# Editing a minibinder against ferrous iron transport protein A

How do you cover a patch of exposed hydrophobic side chains when lysines, an arginine and a glutamate lie among them? Burying nonpolar surface is favorable, but a charged group that loses its water needs a polar partner in return. That is the problem at this site on ferrous iron transport protein A from Flavobacterium.

Target sequence: MSEYNASILKKGQSAQITDINIDEIPLKLIEMGCLPGNDIELIQIAPMGDPLFFNVNDSKVAIRKKTASAIYINQESIK

Starting 80-residue minibinder: EEYENYGAYVRKIKEGVELEAMILVDEPYPLGTYIFPRDKKTKESDYLYSKEEKVKNKKELEEKIKEFLKKFEEINKKLQ

In silico complex, binder last:
């Protein structure tokens, strides 16, 4: 659901992406694999809580928390 | 678009431990630059460098990124 998104992950957790809000996601993130069916892992949180640093398809990327909230995940896939 | 996400740089320090440099560029705002080691086994990391700053234009942005990457390589060299 929309309340389950990449921004709620804790450091070291990963989850499977179920959907993205295309209007909120830069094309570059889509090209790197921020797409339904792929895994996303939270690597680290910036000192001020934003941005978040993710691993997506073996690529490391910094994503603002607001942008991460537009990457929806399967709650049951969180591990 | 060409300001957006200069990406991540990774260097191996030792088995299971990497030094990571992360760059975030938001329009029209700040440049975020961060360096931290990451222990893949423990998932523990502390920041060795963390800065967010406002840049005026693309030229200043490029200069700041060059300075950051030089700092990254200096830190990596010391940790080798």
């Amino acid at each position: 659901m929309s309340e389950y998104n990449a921004s709620i992950l804790k450091k070291g957790q990963s989850a499977q992406i179920t959907d993205i809000n295309i209007d909120e996601i830069p094309l570059k993130l889509i090209e790197m694999g921020c797409l339904p069916g792929n895994d996303i892992e939270l690597i680290q949180i910036a000192p001020m809580g934003d941005p978040l640093f993710f691993n997506v398809n073996d690529s490391k990327v910094a994503i603002r928390k607001k942008t991460a909230s537009a990457i929806y995940i399967n709650q049951e896939s969180i591990k | 678009e060409e300001y957006e996400n200069y990406g991540a740089y990774v260097r191996k320090i030792k088995e299971g431990v990497e030094l990571e440099a992360m760059i975030l560029v938001d329009e029209p705002y700040p440049l975020g630059t961060y360096i931290f080691p990451r222990d893949k086994k423990t998932k523990e990391s502390d920041y060795l460098y963390s800065k967010e700053e406002k840049v005026k234009n693309k030229k200043e942005l490029e200069e700041k990124i060059k300075e950051f990457l030089k700092k990254f390589e200096e830190i990596n060299k010391k940790l080798q």

The structures and binding effects below are a prediction model's presumably reasonable guesses, and none is a measurement. Each mutant is made from the best design so far, the incumbent, and compared with it.

## 1. K40E+Y47L

Both edits fall in binder loops. K40 has no lasting contact, while Y47 lies against target Q44, I45, A46, P47 and F53 and hydrogen bonds to the I45 backbone.

The variant is predicted to keep roughly the affinity of the incumbent, which stays. L47 reaches only target A46 and P47, but binder F36 picks up target F53, and binder S45 adds a backbone hydrogen bond to target Q44. These gains may offset the lost ring.

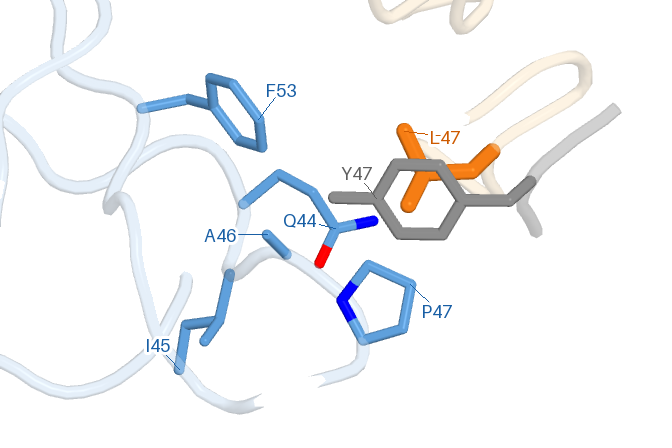
Y47L beside target Q44, I45, P47 and F53, with the old side chain gray, the new one orange and target residues blue. In every panel, a dashed line is a polar contact in that particular model; the text counts only contacts that most of the models share.

## 2. D26K+Y47K

Binder loop residue D26 forms a salt bridge with target R64, and binder Y47 covers the target's Q44 to P47 stretch.

Predicted affinity for the target worsens. Neither lysine can be placed reliably. Repulsion from target R64 and poorer nonpolar packing are both plausible causes.

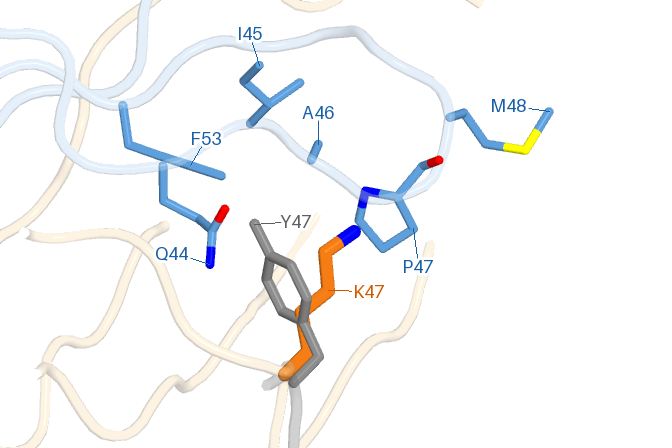
Y47K, laid onto the earlier design's pose, near target Q44, P47, M48 and F53.

## 3. F36S+R38L

On binder strand 3, F36 rests against target I43 and Q44. Binder R38 pairs with target E41 and touches I43, close to the like charge of target K60.

Modelled binding after these edits is tentatively reduced. The pose is uncertain, but both replacements are smaller, so they may leave target I43 poorly covered.

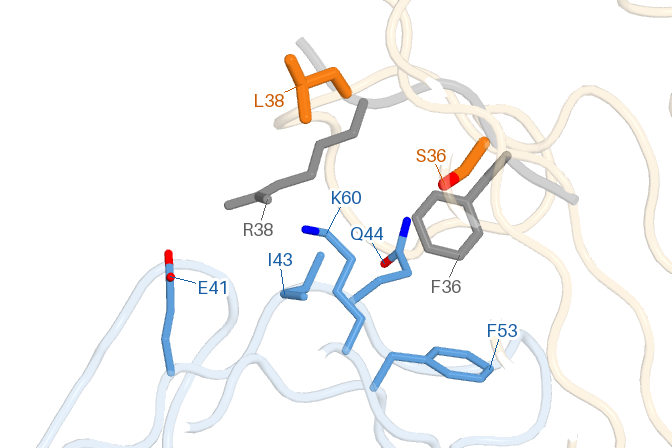
F36S+R38L, laid onto the earlier design's pose, near target E41, I43, Q44 and K60.

## 4. L24E+E52L

L24, on binder strand 2, contacts target P51, A62 and R64. E52, on binder strand 4, only grazes target D50, P51 and R64.

This binder is expected to bind about as avidly as the incumbent and is not adopted. With no dependable pose, contacts cannot explain why an acid is tolerated here.

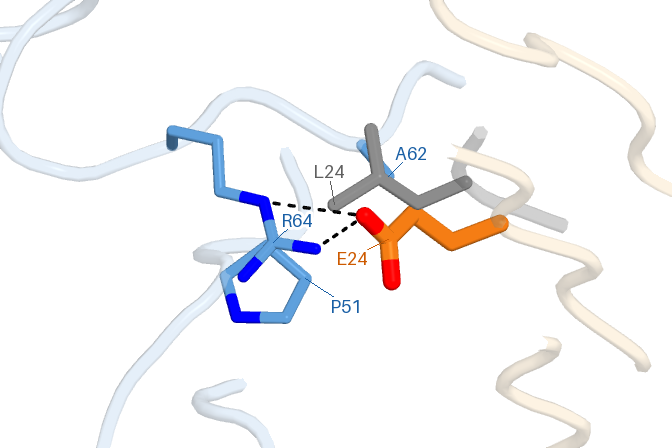
L24E with target P51, A62 and R64.

## 5. E4D+Y34L

Binder loop residue E4 brushes target K28, and Y34, on binder strand 3, sits against target P51 and F53.

The variant is predicted to lose affinity. Its geometry is unresolved. Losing the aromatic ring beside target F53 seems the likelier cause, although E4D could contribute.

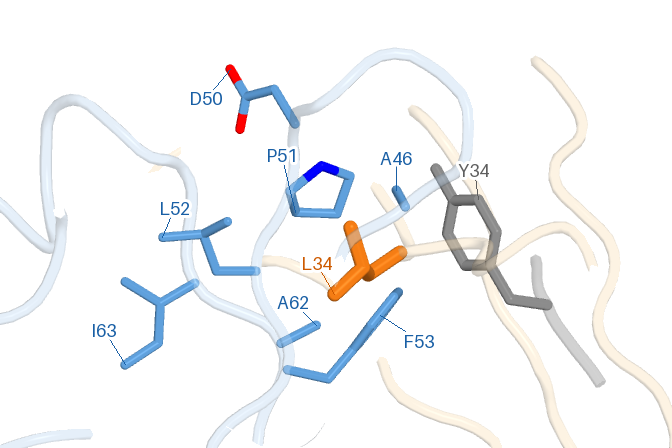
Y34L, laid onto the earlier design's pose, near target A46, P51, F53 and A62.

## 6. E20K+P30D+Y47S

E20, on binder strand 2, lies against target K60. In the binder's loops, P30 has no regular partner, while Y47 meets target Q44 to P47 and F53.

Computed affinity worsens, and no trustworthy pose emerges. A lysine facing target K60 could be repelled, and serine offers little of the nonpolar surface that tyrosine or leucine supplies.

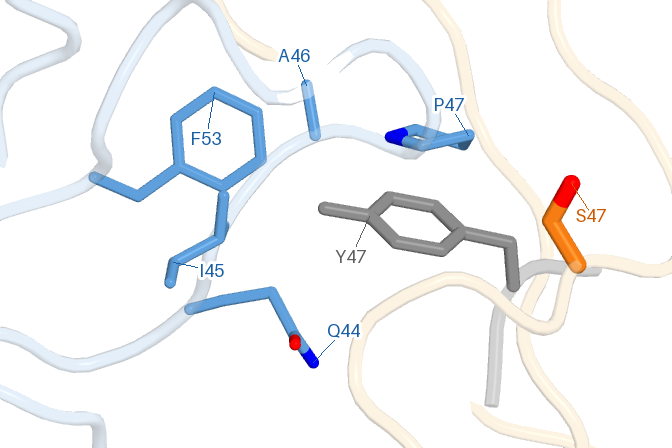
Y47S with target Q44, I45, A46, P47 and F53.

## 7. L24Q+Y34F

Binder L24 and Y34 share target P51, with the leucine also reaching target A62 and R64, and the tyrosine target F53.

Predicted binding is tentatively unchanged, so the incumbent stays. The placement is uncertain, but the result suggests that binder position 34 can spare its hydroxyl if the ring remains. Position 24 again accepts a polar residue.

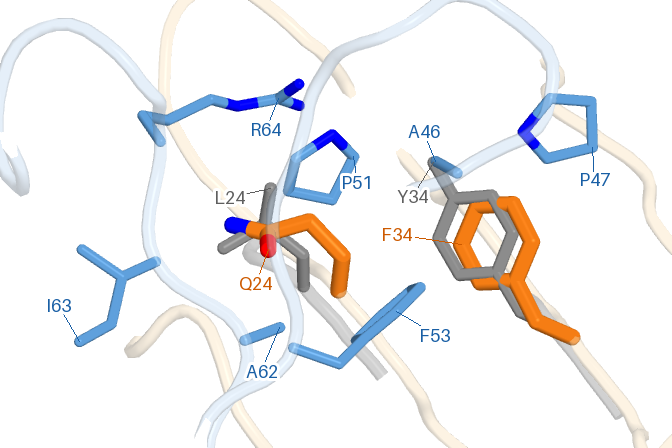
L24Q+Y34F with target P51, F53, A62 and R64.

## 8. L24A+Y34R+R38L

These edits span binder strands 2 and 3, where the old residues together touch target E41, I43, P51, F53, A62 and R64.

The mutant is expected to bind less avidly than the incumbent. No reliable structure shows why, though trading a ring for a charge beside target F53 while trimming two other side chains could undermine packing.

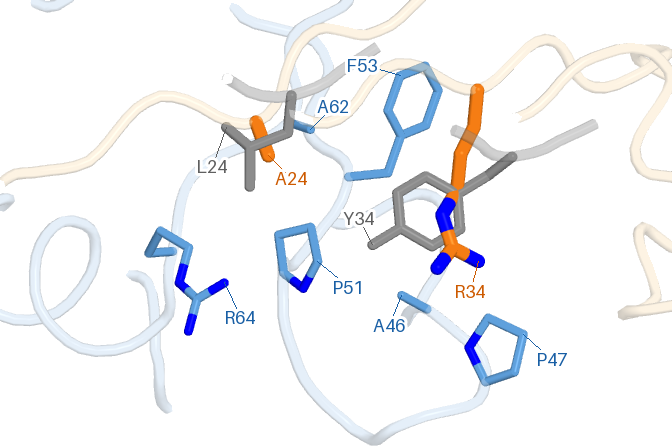
L24A+Y34R with target P47, P51, F53, A62 and R64.

## 9. M22F+R38Y

M22, on binder strand 2, sits among target F53, K60, V61 and A62. Binder R38 bridges to target E41 and lies on I43, near target K60.

The variant is predicted to gain a great deal of affinity and becomes the incumbent. F22 keeps methionine's partners, and Y38 keeps target I43 without the salt bridge. Binder Y6 gains contact with target P26 and a backbone-to-backbone hydrogen bond with A62, while binder E4 pairs with target K28.

A rigid phenyl ring may fill the space beside target F53 better than flexible methionine, and removing arginine may relieve repulsion from target K60. Neither edit can take the credit alone.

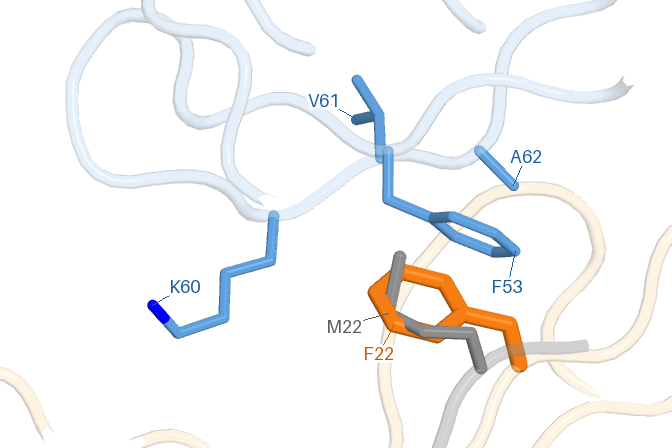
M22F with target F53, K60, V61 and A62.

## 10. A8F+F22M+S45A

A8, on binder strand 1, touches target K60 and shares a backbone hydrogen bond with it. Binder F22 contacts target F53 and K60 to A62, and binder loop residue S45 hydrogen bonds to target Q44.

Predicted affinity worsens sharply. F8 still touches target K60, and A45 bonds to target Q44 through backbone. M22 misses target V61 and A62, and binder Y6 loses its backbone bond to A62. Losing the ring at 22 probably hurts, though the bulk of F8 might also shift the sheet.

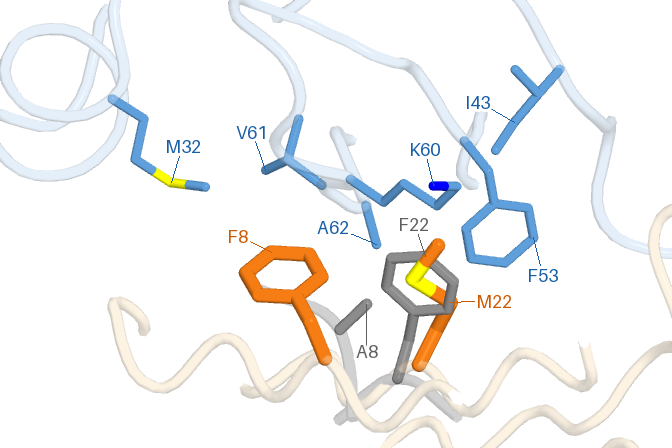
A8F+F22M with target M32, F53, K60, V61 and A62.

## 11. Y3L+Y6F

Binder loop residue Y3 makes no persistent contact. Y6, on binder strand 1, lies against target P26, K28 and L29 and pairs with the A62 backbone.

Modelled binding is tentatively reduced. F6 adds target M32, but the backbone bonds from binder 6 to target A62 and binder A8 to target K60 disappear. Poorer strand pairing may be responsible, and either edit could cause it.

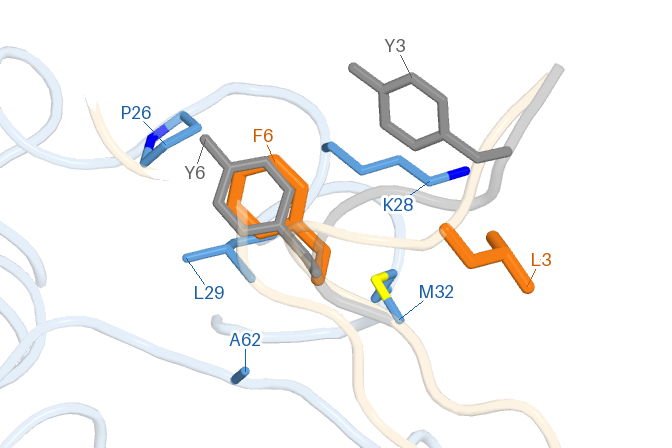
Y3L+Y6F with target P26, K28, L29, M32 and A62.

## 12. E2N+E20I+D46K

Binder E20 now forms a salt bridge with target K60. In the binder's loops, E2 has no stable partner and D46 skims target Q44.

This binder is expected to bind more avidly and becomes the incumbent. I20 lies against target K60, while N2 and K46 add no contacts. Binder L24, Y34 and Y38 gain target F53, P47 and E41 respectively.

Isoleucine may suit the hydrocarbon stem of the target lysine. The backbone bonds from binder Y6 and A8 are lost here too, so better packing or the changed net charge can apparently outweigh them.

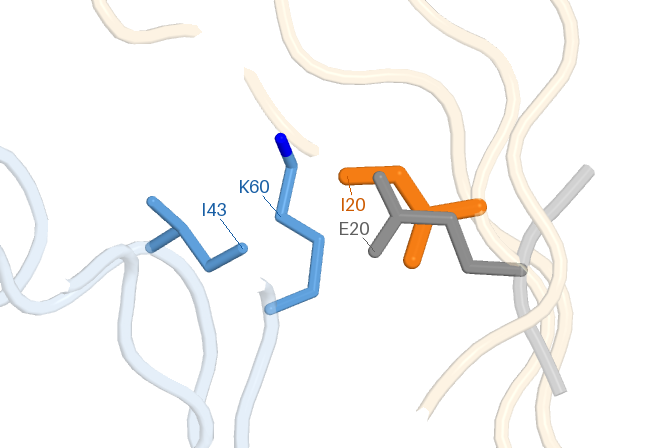
E20I with target I43 and K60.

## 13. E4F+Y6E+K40Y

In this incumbent, binder E4 pairs with target R64, binder Y6 contacts target P26, K28 and L29, and binder K40 has no settled contact.

The variant is predicted to keep about the same affinity and is set aside. F4 takes over target K28 and L29, E6 forms a salt bridge with K28, and Y40 hydrogen bonds to target K60. The new ring at binder position 4 may stand in for the one removed at 6.

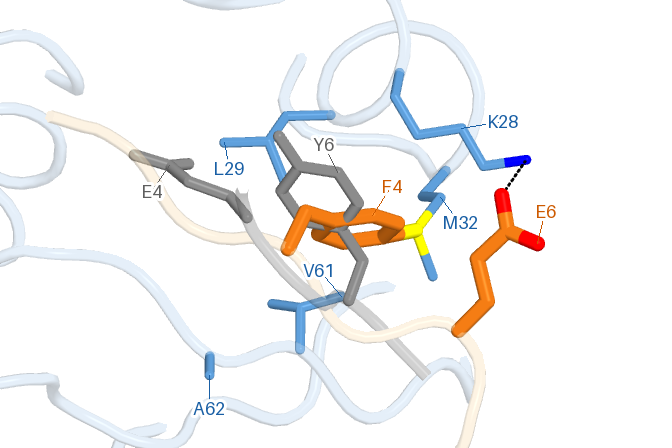
E4F+Y6E, with the old binder laid onto the new pose, near target K28, L29 and M32.

## 14. E4Y+K40H

Both edits are in binder loops, replacing the E4 that pairs with target R64 and the unengaged K40.

Computed affinity is about maintained, and the incumbent stays. Y4 finds no lasting partner, and H40 only brushes target N55. The lost salt bridge may be worth little, as is common for ion pairs exposed to water.

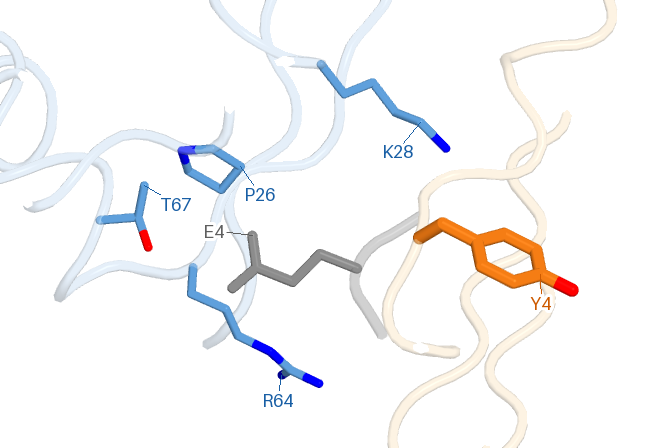
E4Y with target P26, K28, R64 and T67.

## 15. E4Q+N5M

Binder E4 pairs with target R64, and its loop neighbor N5 has glancing contact with target A62.

Predicted binding is tentatively unchanged, and neither edit is kept. Q4 and M5 both lack steady contacts, again suggesting that this loop contributes little.

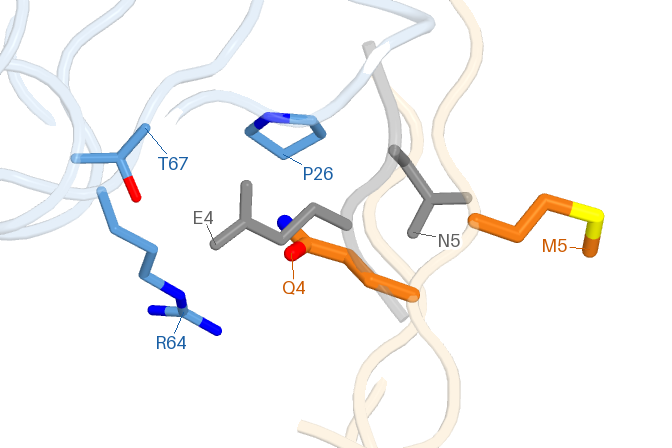
E4Q+N5M with target P26, R64 and T67.

## 16. Y6F+G7K

On binder strand 1, Y6 rests on target P26, K28 and L29, while G7 hardly reaches target M32 and K60.

The mutant is expected to bind more avidly and becomes the incumbent. F6 contacts target K28, L29, M32, V61 and A62 and makes a backbone hydrogen bond to K28. Binder K7 has no consistent partner.

Without a hydroxyl, the ring may settle more easily between the target's helix and strand. Yet Y6F is also part of the weaker prediction in mutant 11, so context seems to matter. Keeping binder Y3, replacing a flexible glycine or inheriting mutant 12's edits could each make the difference.

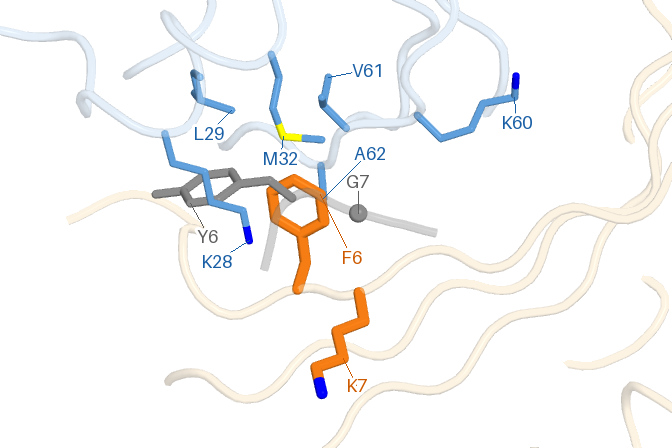
Y6F+G7K, with the old binder laid onto the new pose, near target K28, L29, M32, V61 and A62.

## 17. F6L+F36Y

Binder F6 sits among target K28, L29, M32, V61 and A62, while binder F36 covers target I43, Q44 and F53.

The variant is predicted to lose much of its affinity. L6 retains only target V61, Y36 loses target F53, and binder K40 loses a salt bridge to target E41. Leucine probably cannot span the space that the ring fills, and the added hydroxyl may fit poorly near target F53. Their shares of the loss cannot be separated.

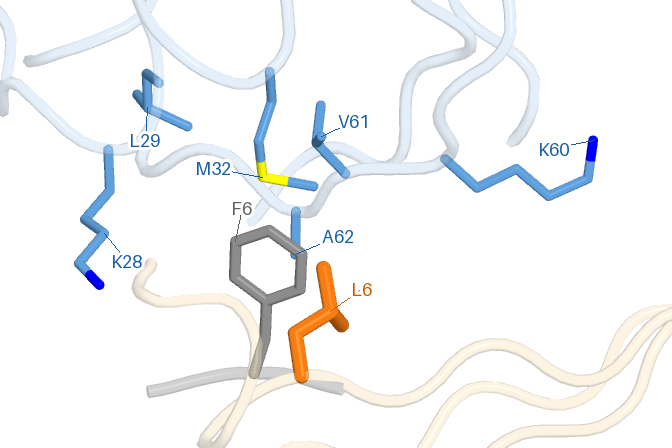
F6L with target K28, L29, M32, V61 and A62.

## The resulting design and what the target favors

The best design is mutant 16, predicted to bind far better than the start, with a confidently modelled interface. It carries M22F+R38Y, E2N+E20I+D46K and Y6F+G7K.

Final sequence: ENYENFKAYVRKIKEGVELIAFILVDEPYPLGTYIFPYDKKTKESKYLYSKEEKVKNKKELEEKIKEFLKKFEEINKKLQ

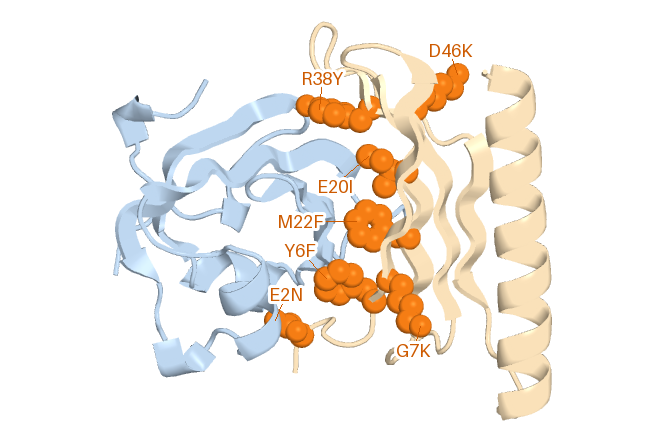
The whole final complex, with the target pale blue, the binder pale orange and side chains that differ from the start as orange spheres.

The predictions favor a binder sheet faced with aromatic rings. Binder F22, Y34 and F36 gather around target F53, binder F6 reaches target L29, M32 and V61, and binder Y38 covers target I43 while hydrogen bonding to E41. Phenylalanine appears in the best design at 6, 22 and 36, whereas 34 seems to take either phenylalanine or tyrosine. Because the edits come in groups, these preferences are inferences.

Around the rings, the favored design serves both the stems and the tips of the target's charged side chains. Target K60 gets nonpolar contact from binder V10 and I20 and a countercharge from binder E18. Binder D26 pairs with target R64, binder K40 and K43 pair with target E41, and binder S45 and Y47 hydrogen bond along target I43 to I45. Binder positions 4, 5, 24 and 40 look tolerant, and 47 can accept leucine.

The predictions argue against losing the rings at binder positions 22, 34 and 36, or the ring at 6 without a nearby substitute. They also disfavor combinations that put lysine or serine at 47, tyrosine at 36, a bulky ring at 8, or lysine at 20 or 26, facing the positive charges of target K60 and R64.